Mutating a nanobody against an Escherichia coli gp53-like domain-containing protein

The target is a gp53-like domain-containing protein from Escherichia coli.

Target sequence: MTKSFADIKNLNPQKVRFGGTMQPLVTGDSIAYVPIGAQTLIIQIGAVPYFAASSFVKTFNVPFPNALLLGLGSWDAQPGTTVNVGGYAKESMTLFKTGSPASNSCHWIAIGY

Starting nanobody, numbered sequentially along the chain: QVQLQESGGGLVQAGGSLRLSCAASGTIVSLNPVGWYRQAPGKEREFVATIYTNGQTDYADSVKGRFTISRDNAKNTVYLQMNSLKPEDTAVYYCAVPEYEGFLSLRFKHYWGQGTQVTVSS

Predicted structure:
């Protein structure tokens, strides 16, 4: 007895999904879904082009269903600068820059479920 | 392929106003941040303003309070309203859209328009 192609697709293919082709910033952020016990951990990564303001609200392309657990940021090759992350929400986080970075981008990672 | 066309530049007296337009192909403006940059003769290209898809805006300190960036998604166009112009604002103004350089790269390359000349006479 041969299962159909549709039946096979339902068995397992999306335990971990990686995304992200180089696309415009809003549509190109990367996401992965990682099963951990009965929960699914969600990891998102991306960048924000240089911003002059002292902070930037990063709105996630895919809001976390339950909670944002951790956000981290880093400037691309900027000595003497840091990024703190606050304003944790399912839909967004706030990147706070310290120091005076050049016009490079701010890289970020967000982990939640 | 991304295509960007600036317009609205010209000659204006100090204290005057100009409105620049950046018309983009397709749905570029609704799906991407769009920035304005400028380059004066003999200087490096510098950041002026950006509008993000969530409506946030960002401005260089030198233009805050004088310049306003805005977007019309239906026309796929971004505008730069420049008020209280100074001779120091004289430059070629470019609009740009950032794109990730490759798979899992967090570096950007930019698509640039052709530029529009703004000249502010004293």

All structures and binding changes below were predicted by computation, and none was checked by measurement.

Trial 1 was Y100W, and the binder was predicted to bind the target far less readily. In the parent sequence, Tyr100 of CDR3 lay against the target's Leu25, Gly28 and Ala47, and hydrogen-bonded to Asp29 and the Ala47 backbone. The tryptophan variant had no reliable pose. Tryptophan is bulkier and lacks the hydroxyl, so it probably could not reproduce that combination of fit and hydrogen bonding. The mutation was dropped.

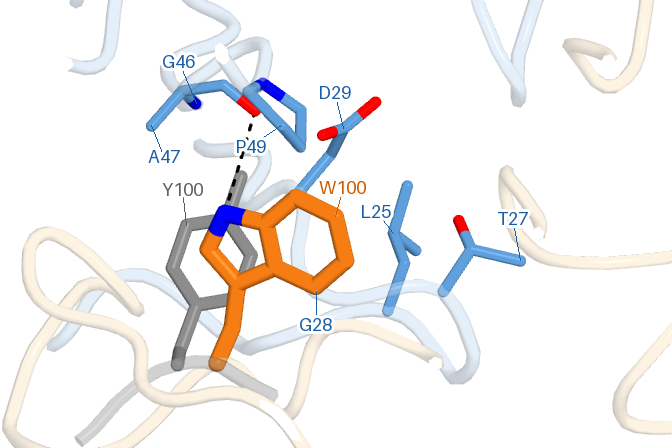
Y100W near the target's Leu25, Gly28, Asp29 and Ala47, with the old side chain in gray, the new one in orange and target residues in blue. These views use one predicted model apiece and draw its polar contacts as dashes; some don't hold up in repeat predictions, and the text doesn't count them.

Trial 2 tried Y100R, and with it included, the binder was expected to fall far short of the parent sequence. Arginine might seem a natural partner for the target's Asp29, but no dependable binding mode emerged. A flexible, charged chain is presumably a poor substitute for a flat ring resting on small residues such as the target's Gly28 and Ala47. Tyr100 stayed.

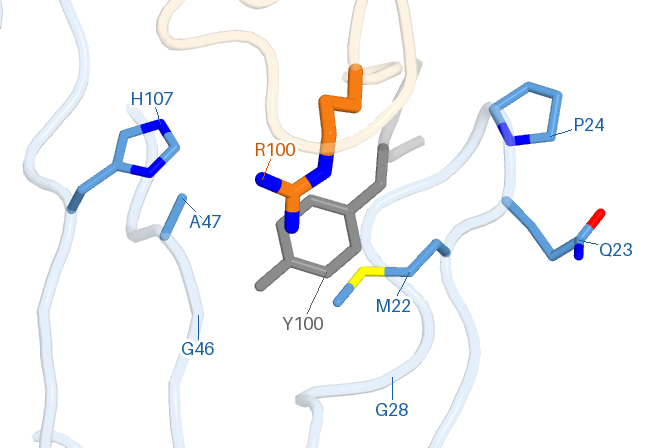
Y100R with the target's Met22, Gly28, Gly46, Ala47 and His107.

The short version for trial 3, N54D: likely much better binding. Asn54 in CDR2 had hydrogen-bonded to Thr59 on a target strand, and Asp54 kept that bond. A carboxylate can be a stronger acceptor for a threonine hydroxyl than an amide is, which may have helped. The binder's framework residue Phe47 also gained contact with the target's Tyr50 and Ala52, so the benefit may not have been purely local. This variant became the parent sequence.

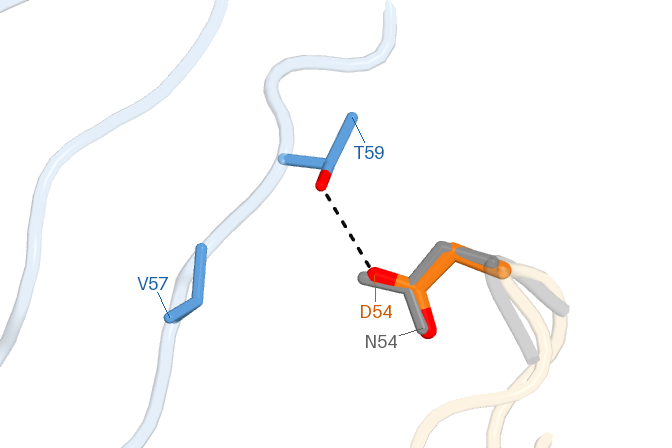
N54D beside the target's Val57 and Thr59.

Under L106Q, in trial 4, the predicted affinity moved sharply downward. Leu106 in CDR3 had rested on the target's Gly46 and His107, with a hydrogen bond from its own backbone to His107. The variant could not be placed on the target with any certainty. Glutamine has the same backbone, so the likelier problem was putting a polar amide where a nonpolar side chain had covered the strand surface. Leucine was retained.

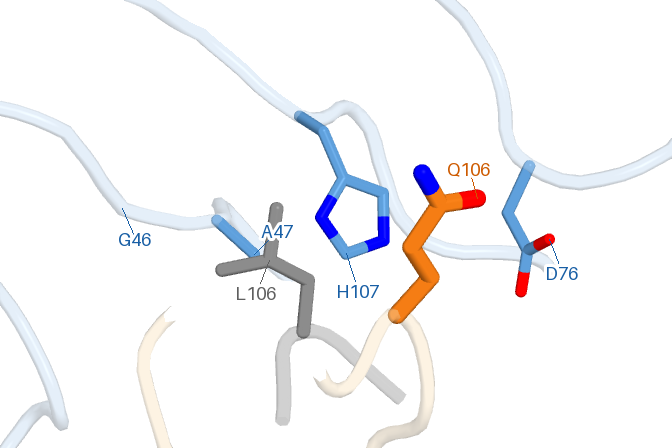
L106Q with the target's Gly46, Ala47, Asp76 and His107.

Introduced together in trial 5, D58F, Y100K and F108I produced a large predicted loss in binding. The binder's Asp58 had sat against the target's Phe51 and Ala52 and hydrogen-bonded to the backbone of Ala52 and Ala53, which a phenylalanine side chain cannot do. The binder's Phe108 had covered the target's Ala47, Val48, Pro49 and Ser105, a broad patch for isoleucine to fill, and the Tyr100 ring was gone too. No trustworthy pose remained, and the blame could not be divided. All three were discarded.

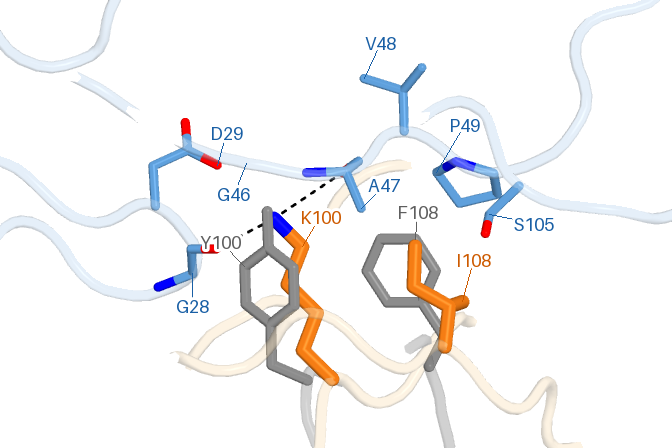
Y100K and F108I with the target's Gly28, Asp29, Ala47, Val48, Pro49 and Ser105.

The model output for Y52F, trial 6, was improved binding. Tyr52 in CDR2 had touched the target's Phe56 and hydrogen-bonded to the backbone of Tyr50. Phe52 gave up that bond, kept Phe56 and added the target's Val48 and Pro49. In CDR1, Leu31 picked up the target's Val26, and Pro33 picked up Pro49. Apparently the hydroxyl was worth less than a ring settled among nonpolar neighbors. Y52F joined N54D in the parent sequence.

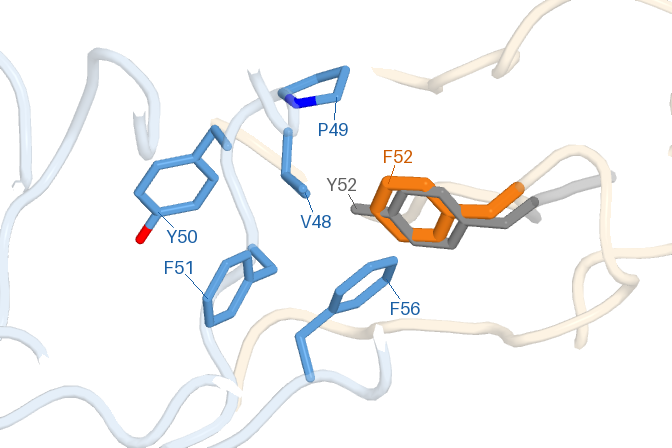
Y52F among the target's Val48, Pro49, Tyr50, Phe51 and Phe56.

With E101W, in trial 7, the binder was predicted to bind much less readily. Glu101 in CDR3 had made no persistent contact, and Trp101 only grazed the target's Ala47 and His107. The binder moved, however. It gained some contacts, such as Phe103 with the target's Ile45, but Asp54 lost its bond to the target's Thr59, Pro98 left the target's Pro49, and Tyr100 left Gly46. The large ring seems to have disturbed the existing fit while contributing little itself, and it was not kept.

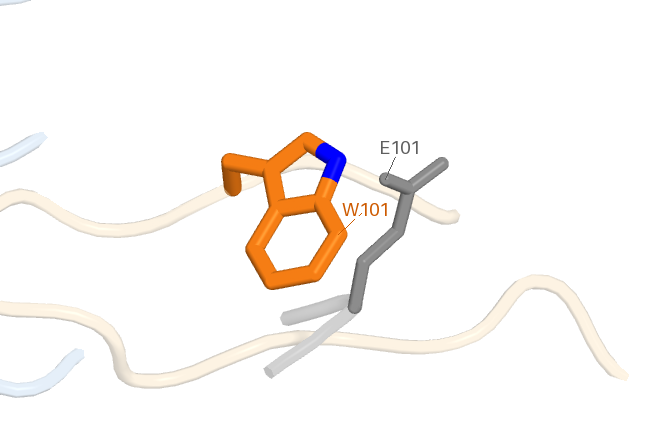
E101W, with the old binder laid onto the new pose and no target residue near enough to be drawn.

Trial 8 tested F52L, and a binder carrying it was expected to underperform the parent sequence by a wide margin. The binder's Phe52 had bridged the target's Val48, Pro49 and Phe56, whereas the leucine variant found no convincing pose. Both tyrosine and phenylalanine had supported one, which suggests that this site needed the reach and flat face of an aromatic ring as well as hydrophobicity. Phe52 stayed.

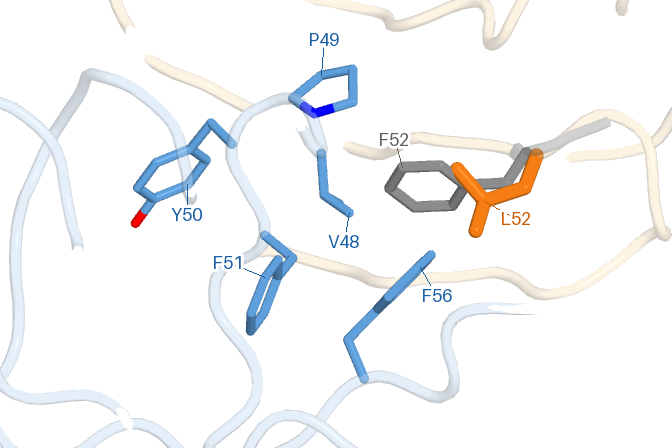
F52L, with the variant laid onto the earlier design's pose, near the target's Val48, Pro49 and Phe56.

Trial 9 combined F52Y, D58G and Y59R, and in short, binding was likely worse. The restored Tyr52 kept the target's Val48, Pro49 and Phe56 and hydrogen-bonded to the backbone of Pro49 and Tyr50. Gly58 lost the aspartate's bonds to the target's 52–53 backbone and only brushed Ala52, as did the binder's residue 59 both before and after. The pose shifted, bringing the binder's Tyr37 onto the target's Tyr50 but separating Asp54 from the target's Thr59 and Phe108 from its Val48. Losing Asp58 was a plausible cause, though the tyrosine had also been the less favored ring in trial 6. The set was dropped.

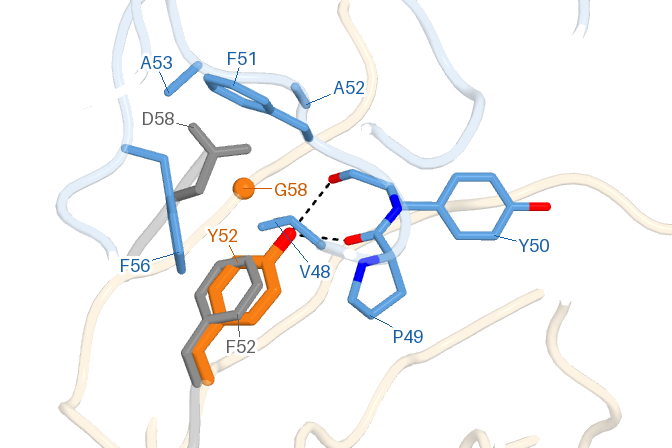
F52Y and D58G with the target's Val48, Pro49, Tyr50, Phe51, Ala52, Ala53 and Phe56.

Under D58L, S105N and R107Q, in trial 10, the computed affinity fell steeply. Leucine could not replace the hydrogen bonds from the binder's Asp58 to the target's loop backbone, and glutamine removed the charge behind the salt bridge from the binder's Arg107 to the target's Asp76. The binder's Ser105 had had no lasting contact to lose. The variant lacked a credible pose, and either polar loss, or both, could have been responsible. None of these was carried forward.

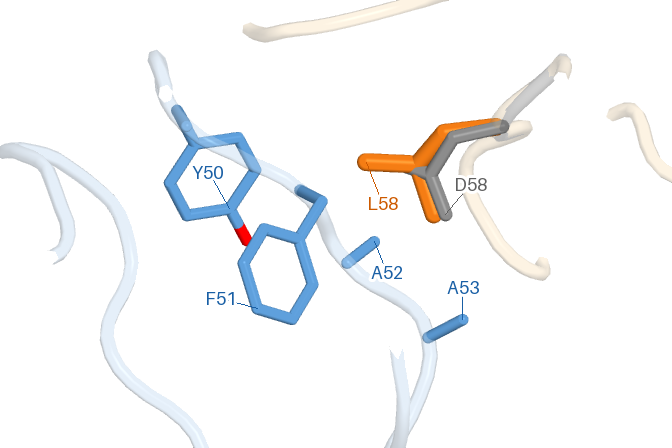
D58L, with the variant laid onto the earlier design's pose, beside the target's Tyr50, Phe51, Ala52 and Ala53.

Introduced into the parent sequence in trial 11, N32Y, Y100R and L106P produced a large loss in modelled binding. Tyr32 in CDR1 made fuller contact with the target's Val26 than asparagine had. Arg100 lay on the target's Gly46 and Ala47 and bonded to the Gly28 backbone, but lost the tyrosine's bonds to Asp29 and Ala47. Pro106 kept the target's His107, left Gly46 and made a backbone bond to the target's Ser105, while the binder's Leu104 gained one to His107. Since Y100R had been very unfavorable alone, it may explain much of this result. The parent sequence was unchanged.

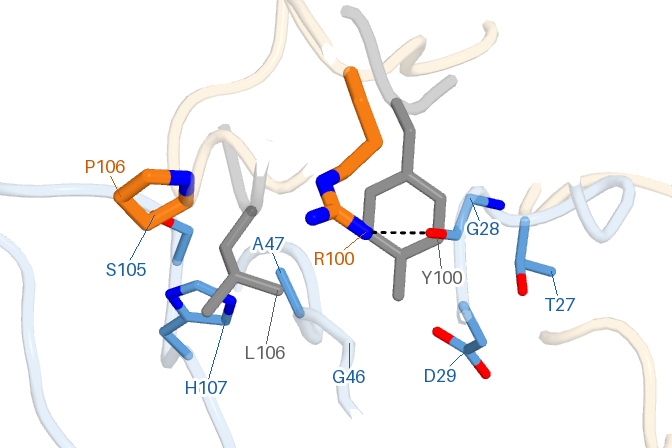
Y100R and L106P with the target's Gly28, Asp29, Gly46, Ala47, Ser105 and His107.

For trial 12, with I28T, P98I and R107K, the model gave improved binding. The binder's Ile28 had only skimmed the target's Val26, and Thr28 made no stable contact. Ile98 in CDR3 sat on the target's Pro49, as proline had. Lys107 did not keep the salt bridge to the target's Asp76, so that bridge was evidently dispensable here. Elsewhere, the binder's Thr53, Phe103 and Leu106 gained the target's Thr27, Met22 and Ile45 respectively, while Tyr100 left Gly46. Replacing the rigid proline may have let CDR3 settle differently, but no mutation could be credited alone. All three entered the parent sequence.

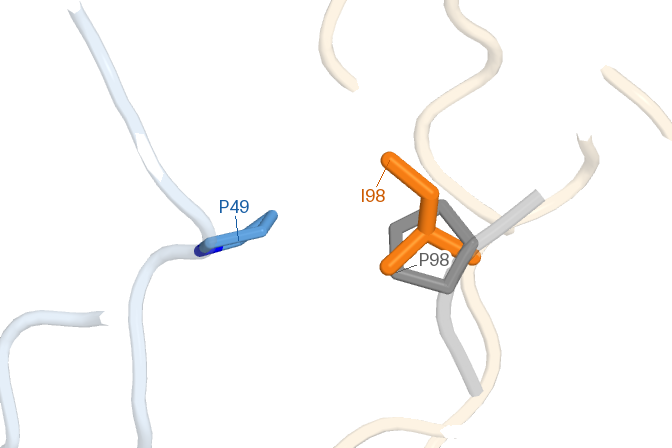
P98I against the target's Pro49.

Trial 13 was F108Y, and the binder was now expected to bind far less readily. Tyr108 kept the phenylalanine's contacts with the target's Ala47, Val48, Pro49 and Ser105 and even added a hydrogen bond to the Ala47 backbone. Meanwhile, the binder's Phe52 lost the target's Val48, and Thr53 lost Thr27. The hydroxyl may have been costly to bury or may have nudged its neighbors, though the contacts did not fully explain so large a drop. Phe108 stayed.

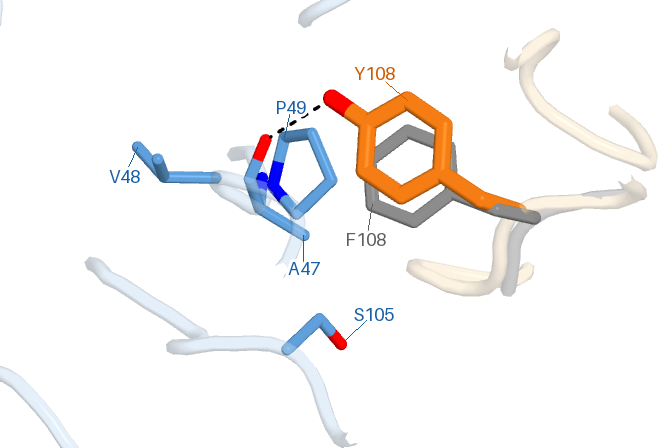
F108Y over the target's Ala47, Val48, Pro49 and Ser105.

With F103M included, in trial 14, the binder was predicted to trail the parent sequence. Phe103 in CDR3 had spanned the target's Met22, Gln23 and Pro24, but methionine reached only Pro24, and the binder's Thr53 again lost the target's Thr27. A narrow, flexible side chain probably covered this stretch less well than a ring. The mutation was not adopted.

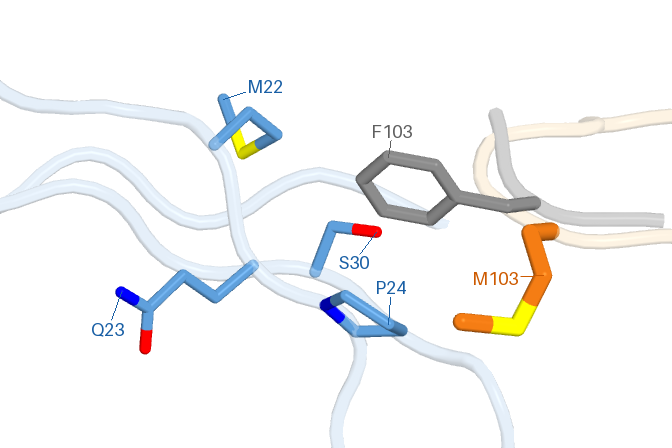
F103M near the target's Met22, Gln23, Pro24 and Ser30.

The short answer for D58F, Y59G and Y100K, trial 15, was that binding was likely much worse. As in trial 5, the binder gave up both the Asp58 bonds to the target's loop backbone and the Tyr100 side chain beside the target's Thr27, Gly28 and Asp29, and no reliable pose was found. The binder's Tyr59 had only grazed the target's Ala52. Phe108 was intact this time, so keeping it was not enough to rescue the design. These mutations were discarded.

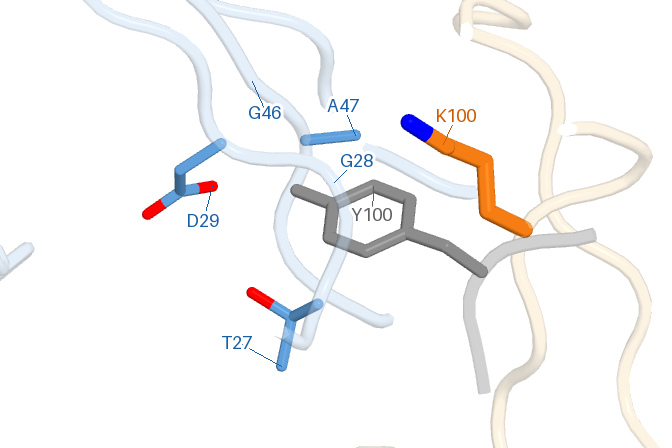
Y100K with the target's Thr27, Gly28, Asp29, Gly46 and Ala47.

Under Y100H, L104W and F108L, in trial 16, the predicted affinity dropped a long way. His100 touched the target's Leu25 but lost the tyrosine's packing partners and its bonds to Asp29 and Ala47, while Leu108 no longer reached the target's Val48. Trp104 extended the leucine's contact from the target's Met22 to Gln23 and Pro24, but the neighboring Phe103 lost Met22 and Gln23, so the tryptophan seems mostly to have taken over surface that was already covered. The binder's Thr53 also left the target's Thr27. The individual effects could not be separated, and the set was dropped.

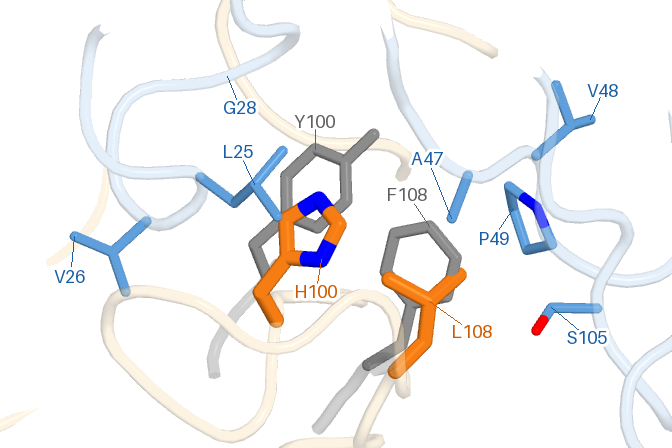
F108L and Y100H with the target's Leu25, Gly28, Ala47, Val48, Pro49 and Ser105.

The best design overall came from trial 12 and carried I28T, Y52F, N54D, P98I and R107K. It had a confidently modelled interface and was predicted to bind far better than the starting nanobody.

Final sequence: QVQLQESGGGLVQAGGSLRLSCAASGTTVSLNPVGWYRQAPGKEREFVATIFTDGQTDYADSVKGRFTISRDNAKNTVYLQMNSLKPEDTAVYYCAVIEYEGFLSLKFKHYWGQGTQVTVSS

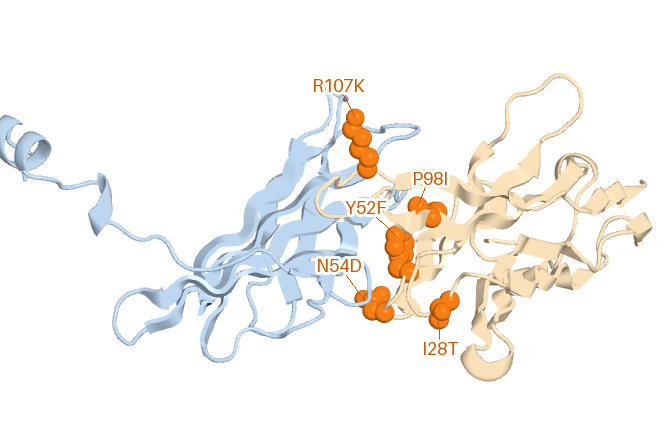
The whole final complex, with the target in pale blue, the binder in pale orange and the side chains that differ from the start as orange spheres.

The predictions favored a nonpolar core around the target's Ala47, Val48, Pro49 and Phe56, covered by phenylalanines at binder positions 52 and 108, with Pro33 and Ile98 also on Pro49. Tyrosine did worse at both 52 and 108 despite its hydrogen bonding, and leucine was a poor replacement at 52. Binder position 100, in contrast, favored tyrosine, combining a ring near the target's Gly28 with hydrogen bonds to Asp29 and the Ala47 backbone. Further along CDR3, the predictions favored a ring at 103 over the target's Met22 to Pro24, and leucine at 106 against its Ile45, Gly46 and His107.

In CDR2, they favored aspartate at 54 for the target's Thr59, alongside the untested Gln56 on the target's Phe56 and Val57. Asp58, bonded to the target's Ala52 and Ala53 backbone, also looked worth keeping, although it was only ever changed together with other residues. The predictions argued against replacing the binder's Tyr100, putting glutamine at 106 or tryptophan at 101, and assuming that an extra hydrogen bond makes up for disturbed packing.